Q: The target is a Yqey-like protein from an unclassified Bosea: MDTDPASTLQLRLRADLKVAMRERRAGEISCLRSLIAAIDNAQAVPLGELHQAYVVRQFGDDAVEVPRKALSDAELTGLIDREISDRTAAARELRELGQAERAARLTEEVAVIDRYVSARR

The starting minibinder is: SIKRAALNNLLFRMAQYLEEEEDLKKAIKLSAKDIKRFFREAVEANGGSIEEFEEIDEKLDELLEKADNDDVVDIDDLLDVYDEVEDKIMAL

Where do they meet?

A: The binder's first and fourth helices face a helical surface of the target, where Leu17, Met21 and Ile36 lie among the positively charged Arg14, Lys18, Arg22 and Arg33. The binder also reaches target Phe59. All structures and binding outcomes here are computed, not measured.

Q: The first step gives the binder asparagine in place of Leu79, glutamate in place of Asp80 and tryptophan in place of Asp83. True or false: predicted binding changes very little.

A: False; it deteriorates sharply. In the fourth helix, Leu79 rests against target Met21 and Arg22, Asp80 pairs with Arg22, and Asp83 with Lys18 and Arg22. The variant has no reliable placement, so the mutations' separate effects are unknown.

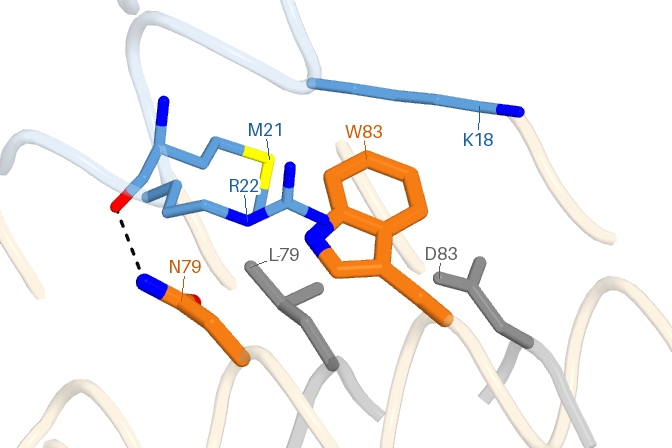
Tryptophan for Asp83 and asparagine for Leu79 near Lys18, Met21 and Arg22, with old side chains gray, new ones orange and target residues blue. Here and below, any dashes link polar atoms that lie close in one sampled model; the discussion ignores those that don't recur across predictions.

Q: What is the predicted outcome of tyrosine in place of Ala15, leucine in place of Glu19 and valine in place of Asp80?

A: A large reduction, with no dependable pose. Ala15, in the first helix, sits against target Leu17, Met21 and Arg33, where a ring may not fit. The acids that pair with target Arg33 and Arg22 also disappear.

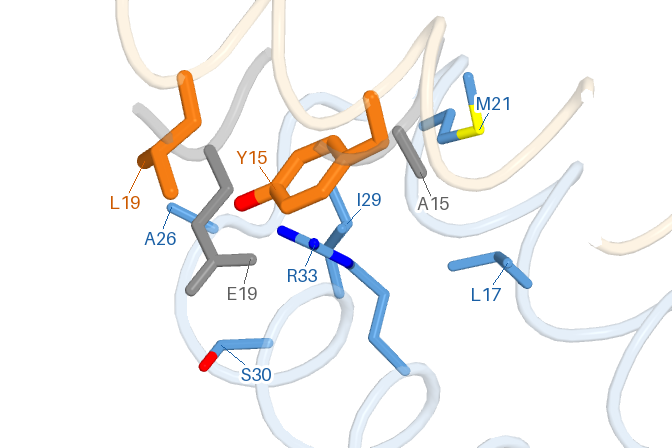
Tyrosine for Ala15 and leucine for Glu19, near target Leu17, Met21 and Arg33.

Q: Is predicted binding diminished with arginine in place of Tyr82 and tryptophan in place of Glu86?

A: Yes. Both original fourth-helix residues engage target Lys18, by packing and by a salt bridge respectively. Arginine brings a like charge near it, and tryptophan finds no lasting partner.

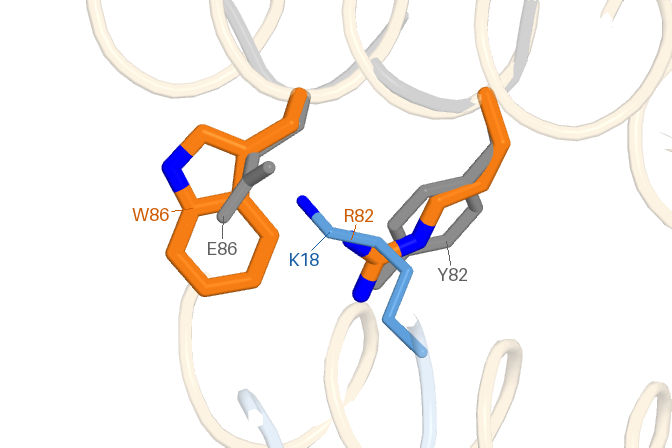
Arginine for Tyr82 and tryptophan for Glu86, beside target Lys18.

Q: True or false: tyrosine in place of Ser1 with glutamate in place of Ala45 changes predicted binding very little.

A: False; it deteriorates. The originals only graze target Glu65 and Gln58, and neither replacement holds a contact. The binder shifts, and its Ile2 and Lys3 leave target Phe59, for no evident reason.

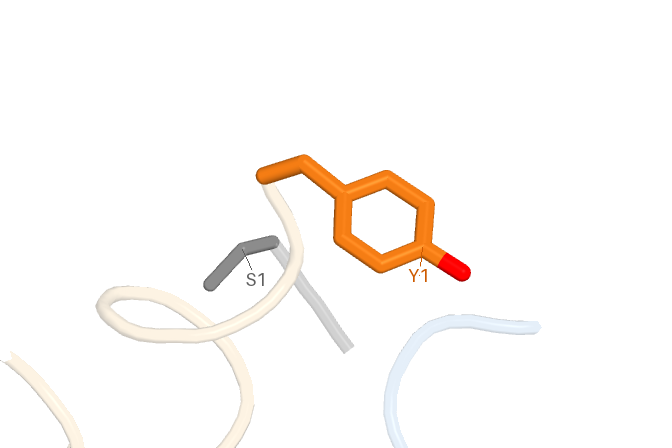
Tyrosine for Ser1, with no target residue close enough to draw.

Q: What is the predicted outcome of serine in place of Ile2, methionine in place of Phe38 and aspartate in place of Tyr82?

A: A large reduction. Ile2 and Phe38, from the first and second helices, meet target Phe59, while Tyr82 lies along target Lys18. Losing that packing may matter, but the variant's pose is too uncertain to tell.

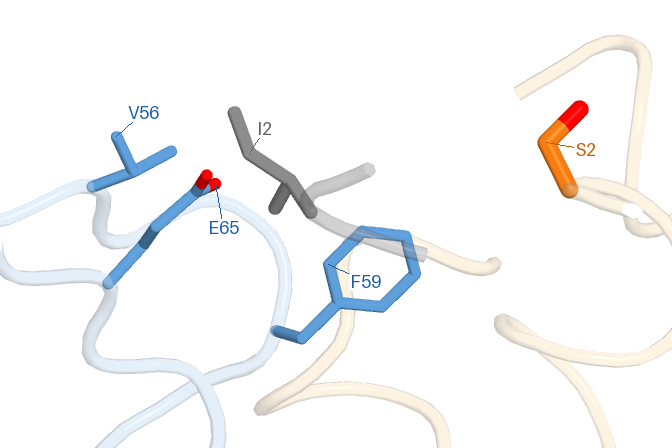
Serine for Ile2, laid onto the earlier pose, near target Val56, Phe59 and Glu65.

Q: Is predicted binding diminished with phenylalanine in place of Leu79?

A: No, it stays about level. The ring covers target Met21 and Arg22 as leucine does, suggesting room for different hydrophobic shapes.

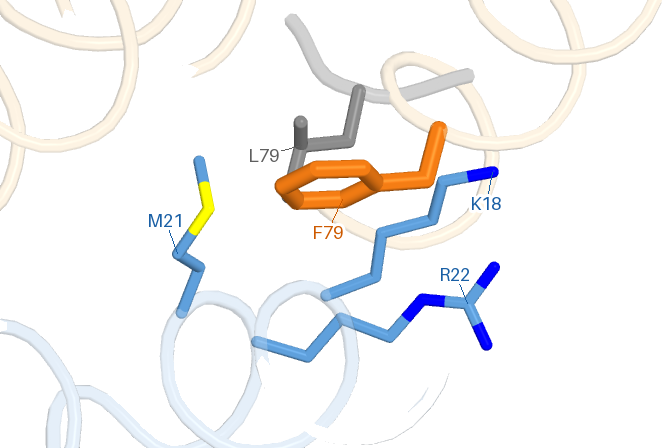
Phenylalanine for Leu79, near target Lys18, Met21 and Arg22.

Q: True or false: tyrosine in place of Asp76 changes predicted binding very little.

A: True. This fourth-helix position trades a salt bridge with target Arg22 for packing against it, apparently an even exchange.

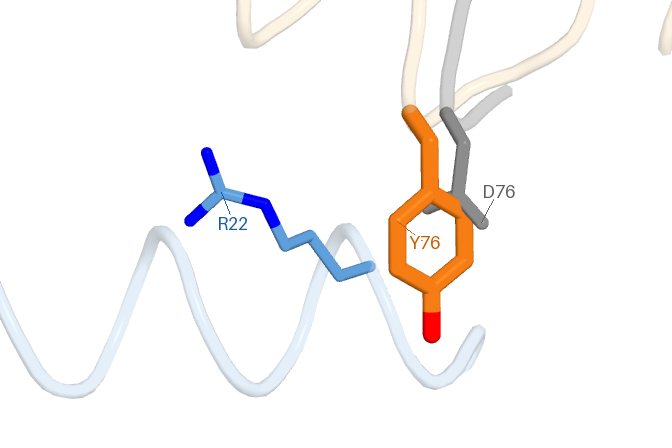
Tyrosine for Asp76, beside target Arg22.

Q: What is the predicted outcome of asparagine in place of Asp76 with phenylalanine in place of Leu79?

A: No meaningful shift. Asparagine hydrogen-bonds to target Arg22, and phenylalanine retains leucine's partners. The charge at position 76 seems dispensable here.

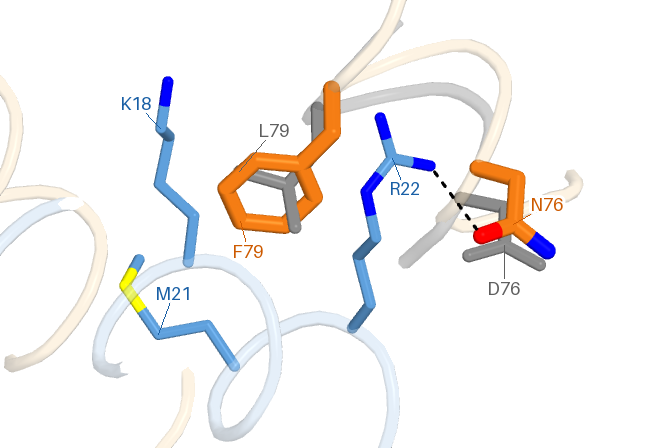
Phenylalanine for Leu79 and asparagine for Asp76, near target Met21 and Arg22.

Q: Is predicted binding diminished with lysine in place of Arg13?

A: No, it is much the same. The first helix loses its salt bridge to target Asp62, which therefore probably contributes little.

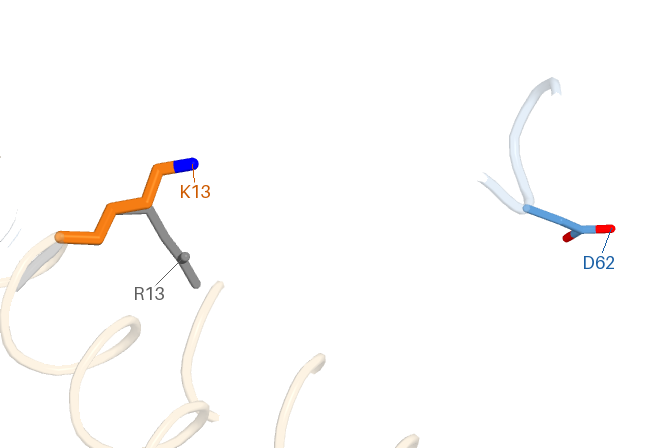
Lysine for Arg13, with target Asp62.

Q: True or false: serine in place of Ala6 changes predicted binding very little.

A: True. Either small side chain lies against target Phe59. No mutation has yet been kept, so the start remains the best design so far.

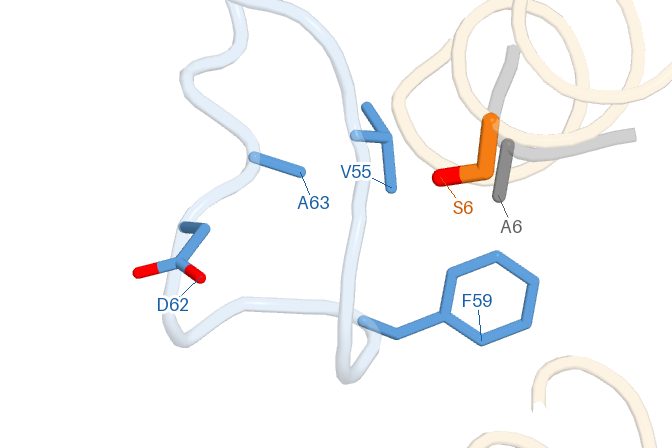
Serine for Ala6, near target Phe59, Asp62 and Ala63.

Q: What is the predicted outcome of proline in place of Phe12, tyrosine in place of Gln16 and aspartate in place of the binder's Glu65?

A: An improvement, and all three carry forward. In the first helix, proline retains contact with target Arg33 and Ile36, and tyrosine with Arg33. Position 65, in the third helix, has no steady partner before or after. The binder shifts: Leu7 and Leu11 reach target Arg14, and Asn8 hydrogen-bonds to target Gln10. Compact proline may permit this seating, but no mutation can be credited alone.

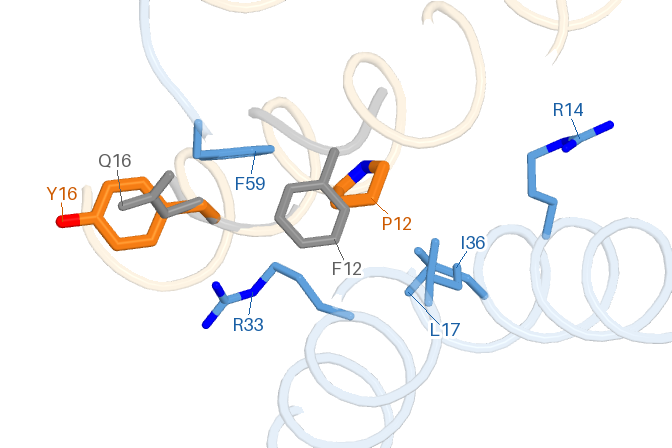
Proline for Phe12 and tyrosine for Gln16, near target Arg33 and Ile36.

Q: Against that design, is predicted binding diminished with glutamate in place of Tyr16, glutamate in place of Ile75 and aspartate in place of Leu79?

A: Yes, severely, and no convincing pose emerges. The originals lean on target Arg33, Arg22 and Met21. Acids might seem suited to arginines, but probably cannot replace this packing, especially against nonpolar methionine.

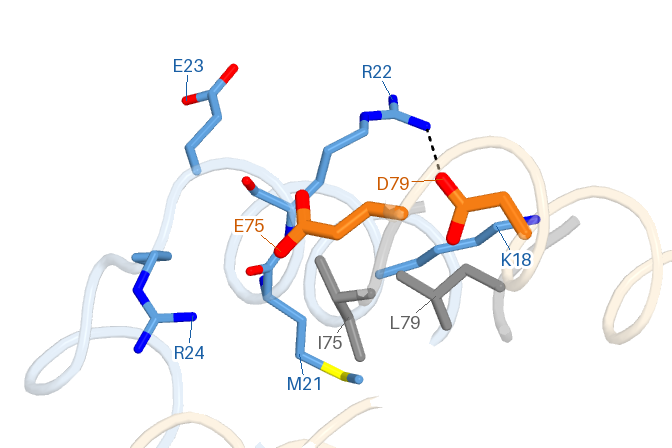
Aspartate for Leu79 and glutamate for Ile75, near target Met21, Arg22 and Arg24.

Q: True or false: isoleucine in place of Leu11 changes predicted binding very little.

A: True. Isoleucine keeps leucine's contacts with target Arg14, Leu17 and Lys18, though it misses Met21. Leucine stays.

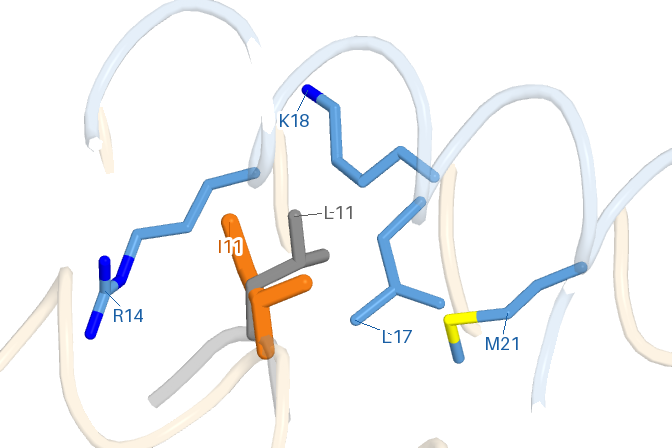
Isoleucine for Leu11, among target Arg14, Leu17, Lys18 and Met21.

Q: What is the predicted outcome of lysine in place of Tyr82?

A: A large reduction. Packing against target Lys18 gives way to neighboring positive charges, the pose moves, and binder Asn8 loses its hydrogen bonds to target Gln10 and Arg14. The missing ring probably matters, with repulsion adding to the cost.

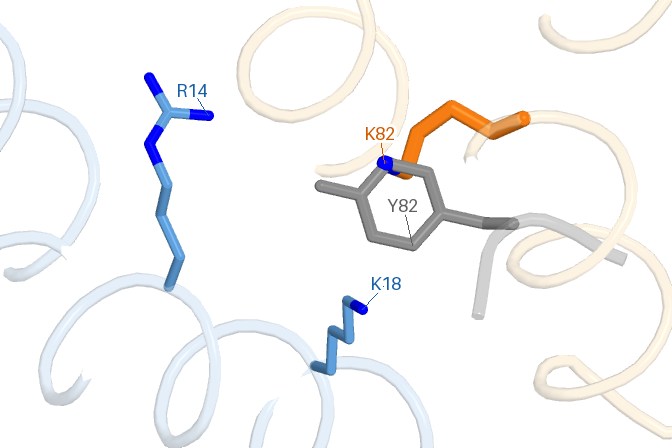
Lysine for Tyr82, near target Arg14 and Lys18.

Q: Is predicted binding diminished with tryptophan in place of Glu19?

A: No; it is enhanced, and the mutation is kept. Glutamate hydrogen-bonds to the backbone of target Ser30 and pairs with Arg33. Tryptophan instead spreads across target Met21, Arg24, Ala26 and Ile29, plausibly burying more nonpolar surface. Binder Glu20 takes over the Arg33 salt bridge, and Asp76 gains one with target Arg24.

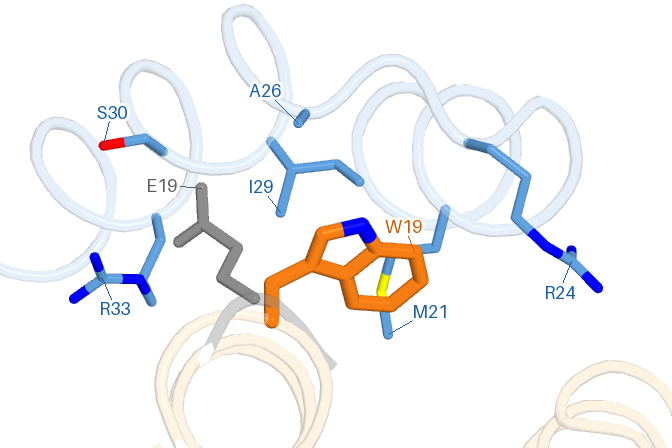
Tryptophan for Glu19, near target Met21, Arg24, Ala26, Ile29 and Arg33.

Q: True or false: adding asparagine in place of Ile2 and isoleucine in place of Leu79 changes predicted binding very little.

A: False; it improves, giving a new best design so far. Asparagine settles against target Glu65, which Ile2 now only brushes. Ile79 retains target Met21 and Arg22, while binder Asp76 loses its bridge to Arg22. These modest differences do not reveal which mutation helps.

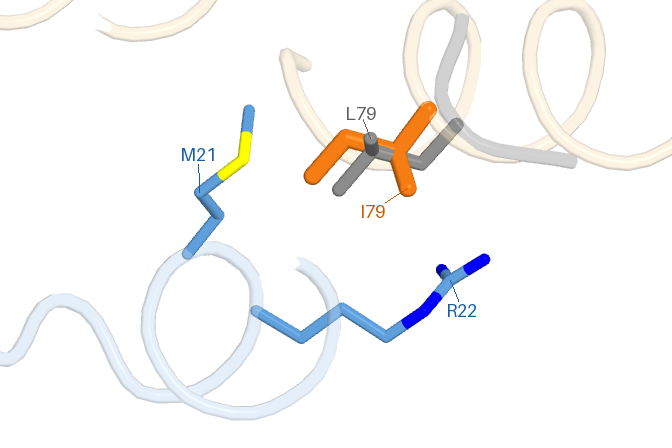
Isoleucine for Leu79, beside target Met21 and Arg22.

Q: What is the predicted outcome of methionine in place of Leu11, phenylalanine in place of Tyr16 and aspartate in place of Glu86?

A: A large reduction, although each swap is chemically conservative. Phenylalanine still meets target Arg33, but methionine loses target Arg14 and the pose shifts. Aspartate, perhaps too short, drops Glu86's salt bridges to target Arg14 and Lys18.

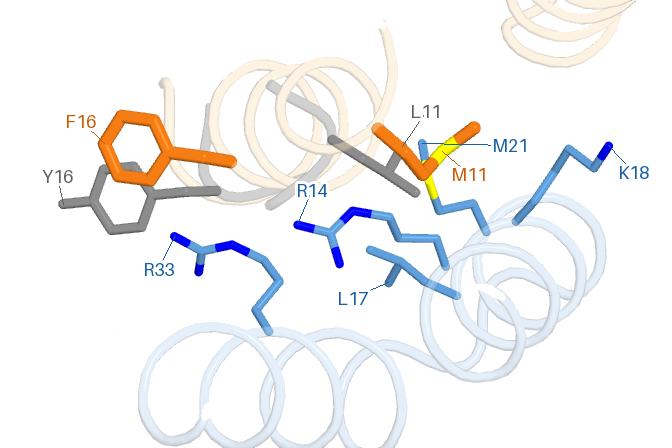
Methionine for Leu11 and phenylalanine for Tyr16, near target Arg14, Met21 and Arg33.

Q: Is predicted binding diminished with tyrosine in place of Pro12 and valine in place of Glu86?

A: Yes, greatly. Tyrosine contacts target Arg33 but loses Ile36, and valine cannot form glutamate's salt bridges. The binder moves, pulling its Asn8 away from target Gln10. Either mutation could be responsible.

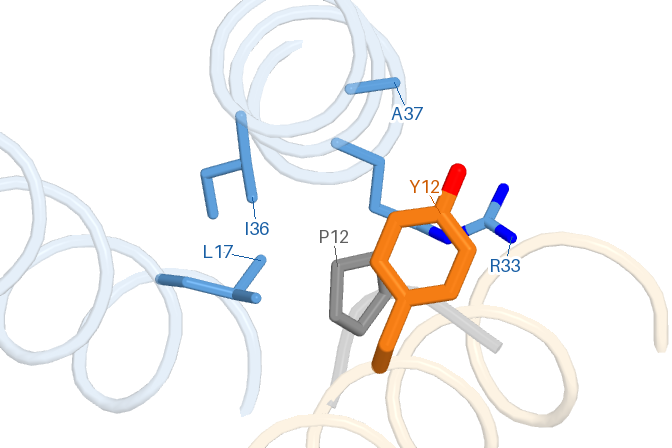
Tyrosine for Pro12, near target Leu17, Arg33 and Ile36.

Q: Which design is best overall?

A: The one carrying Asn2, Pro12, Tyr16, Trp19, Asp65 and Ile79. It has a confidently modelled interface and is predicted to bind far better than the start: SNKRAALNNLLPRMAYYLWEEEDLKKAIKLSAKDIKRFFREAVEANGGSIEEFEEIDEKLDELLDKADNDDVVDIDDLIDVYDEVEDKIMAL

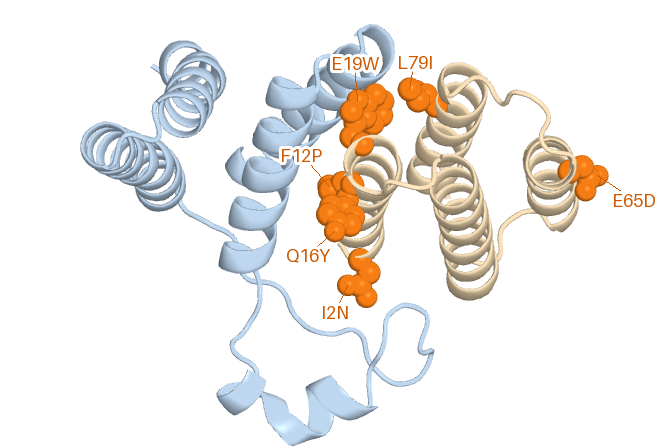
The final complex, target pale blue and binder pale orange, with side chains that differ from the start as orange spheres.

Q: What does this target want from a binder?

A: The predictions favor nonpolar packing around target Met21, bordered by acids. On the binder, that means leucine or isoleucine at 11, a hydrophobic residue at 79 and tryptophan at 19. The best design also sets compact Pro12 and Ala15 and aromatic Tyr16 against target Arg33, with Asn8 hydrogen-bonding to target Gln10 and Arg14.

Binder Tyr82 lies along target Lys18, while Glu20, Asp80, Asp83 and Glu86 pair with the surrounding positive charges. Positions 6, 13 and 76 tolerate the substitutions tried.

The clearest thing to avoid is a positive charge at 82. Polar residues at 79, bulk at 15 and replacing Glu86 also look unfavorable, though that evidence comes only from combined mutations.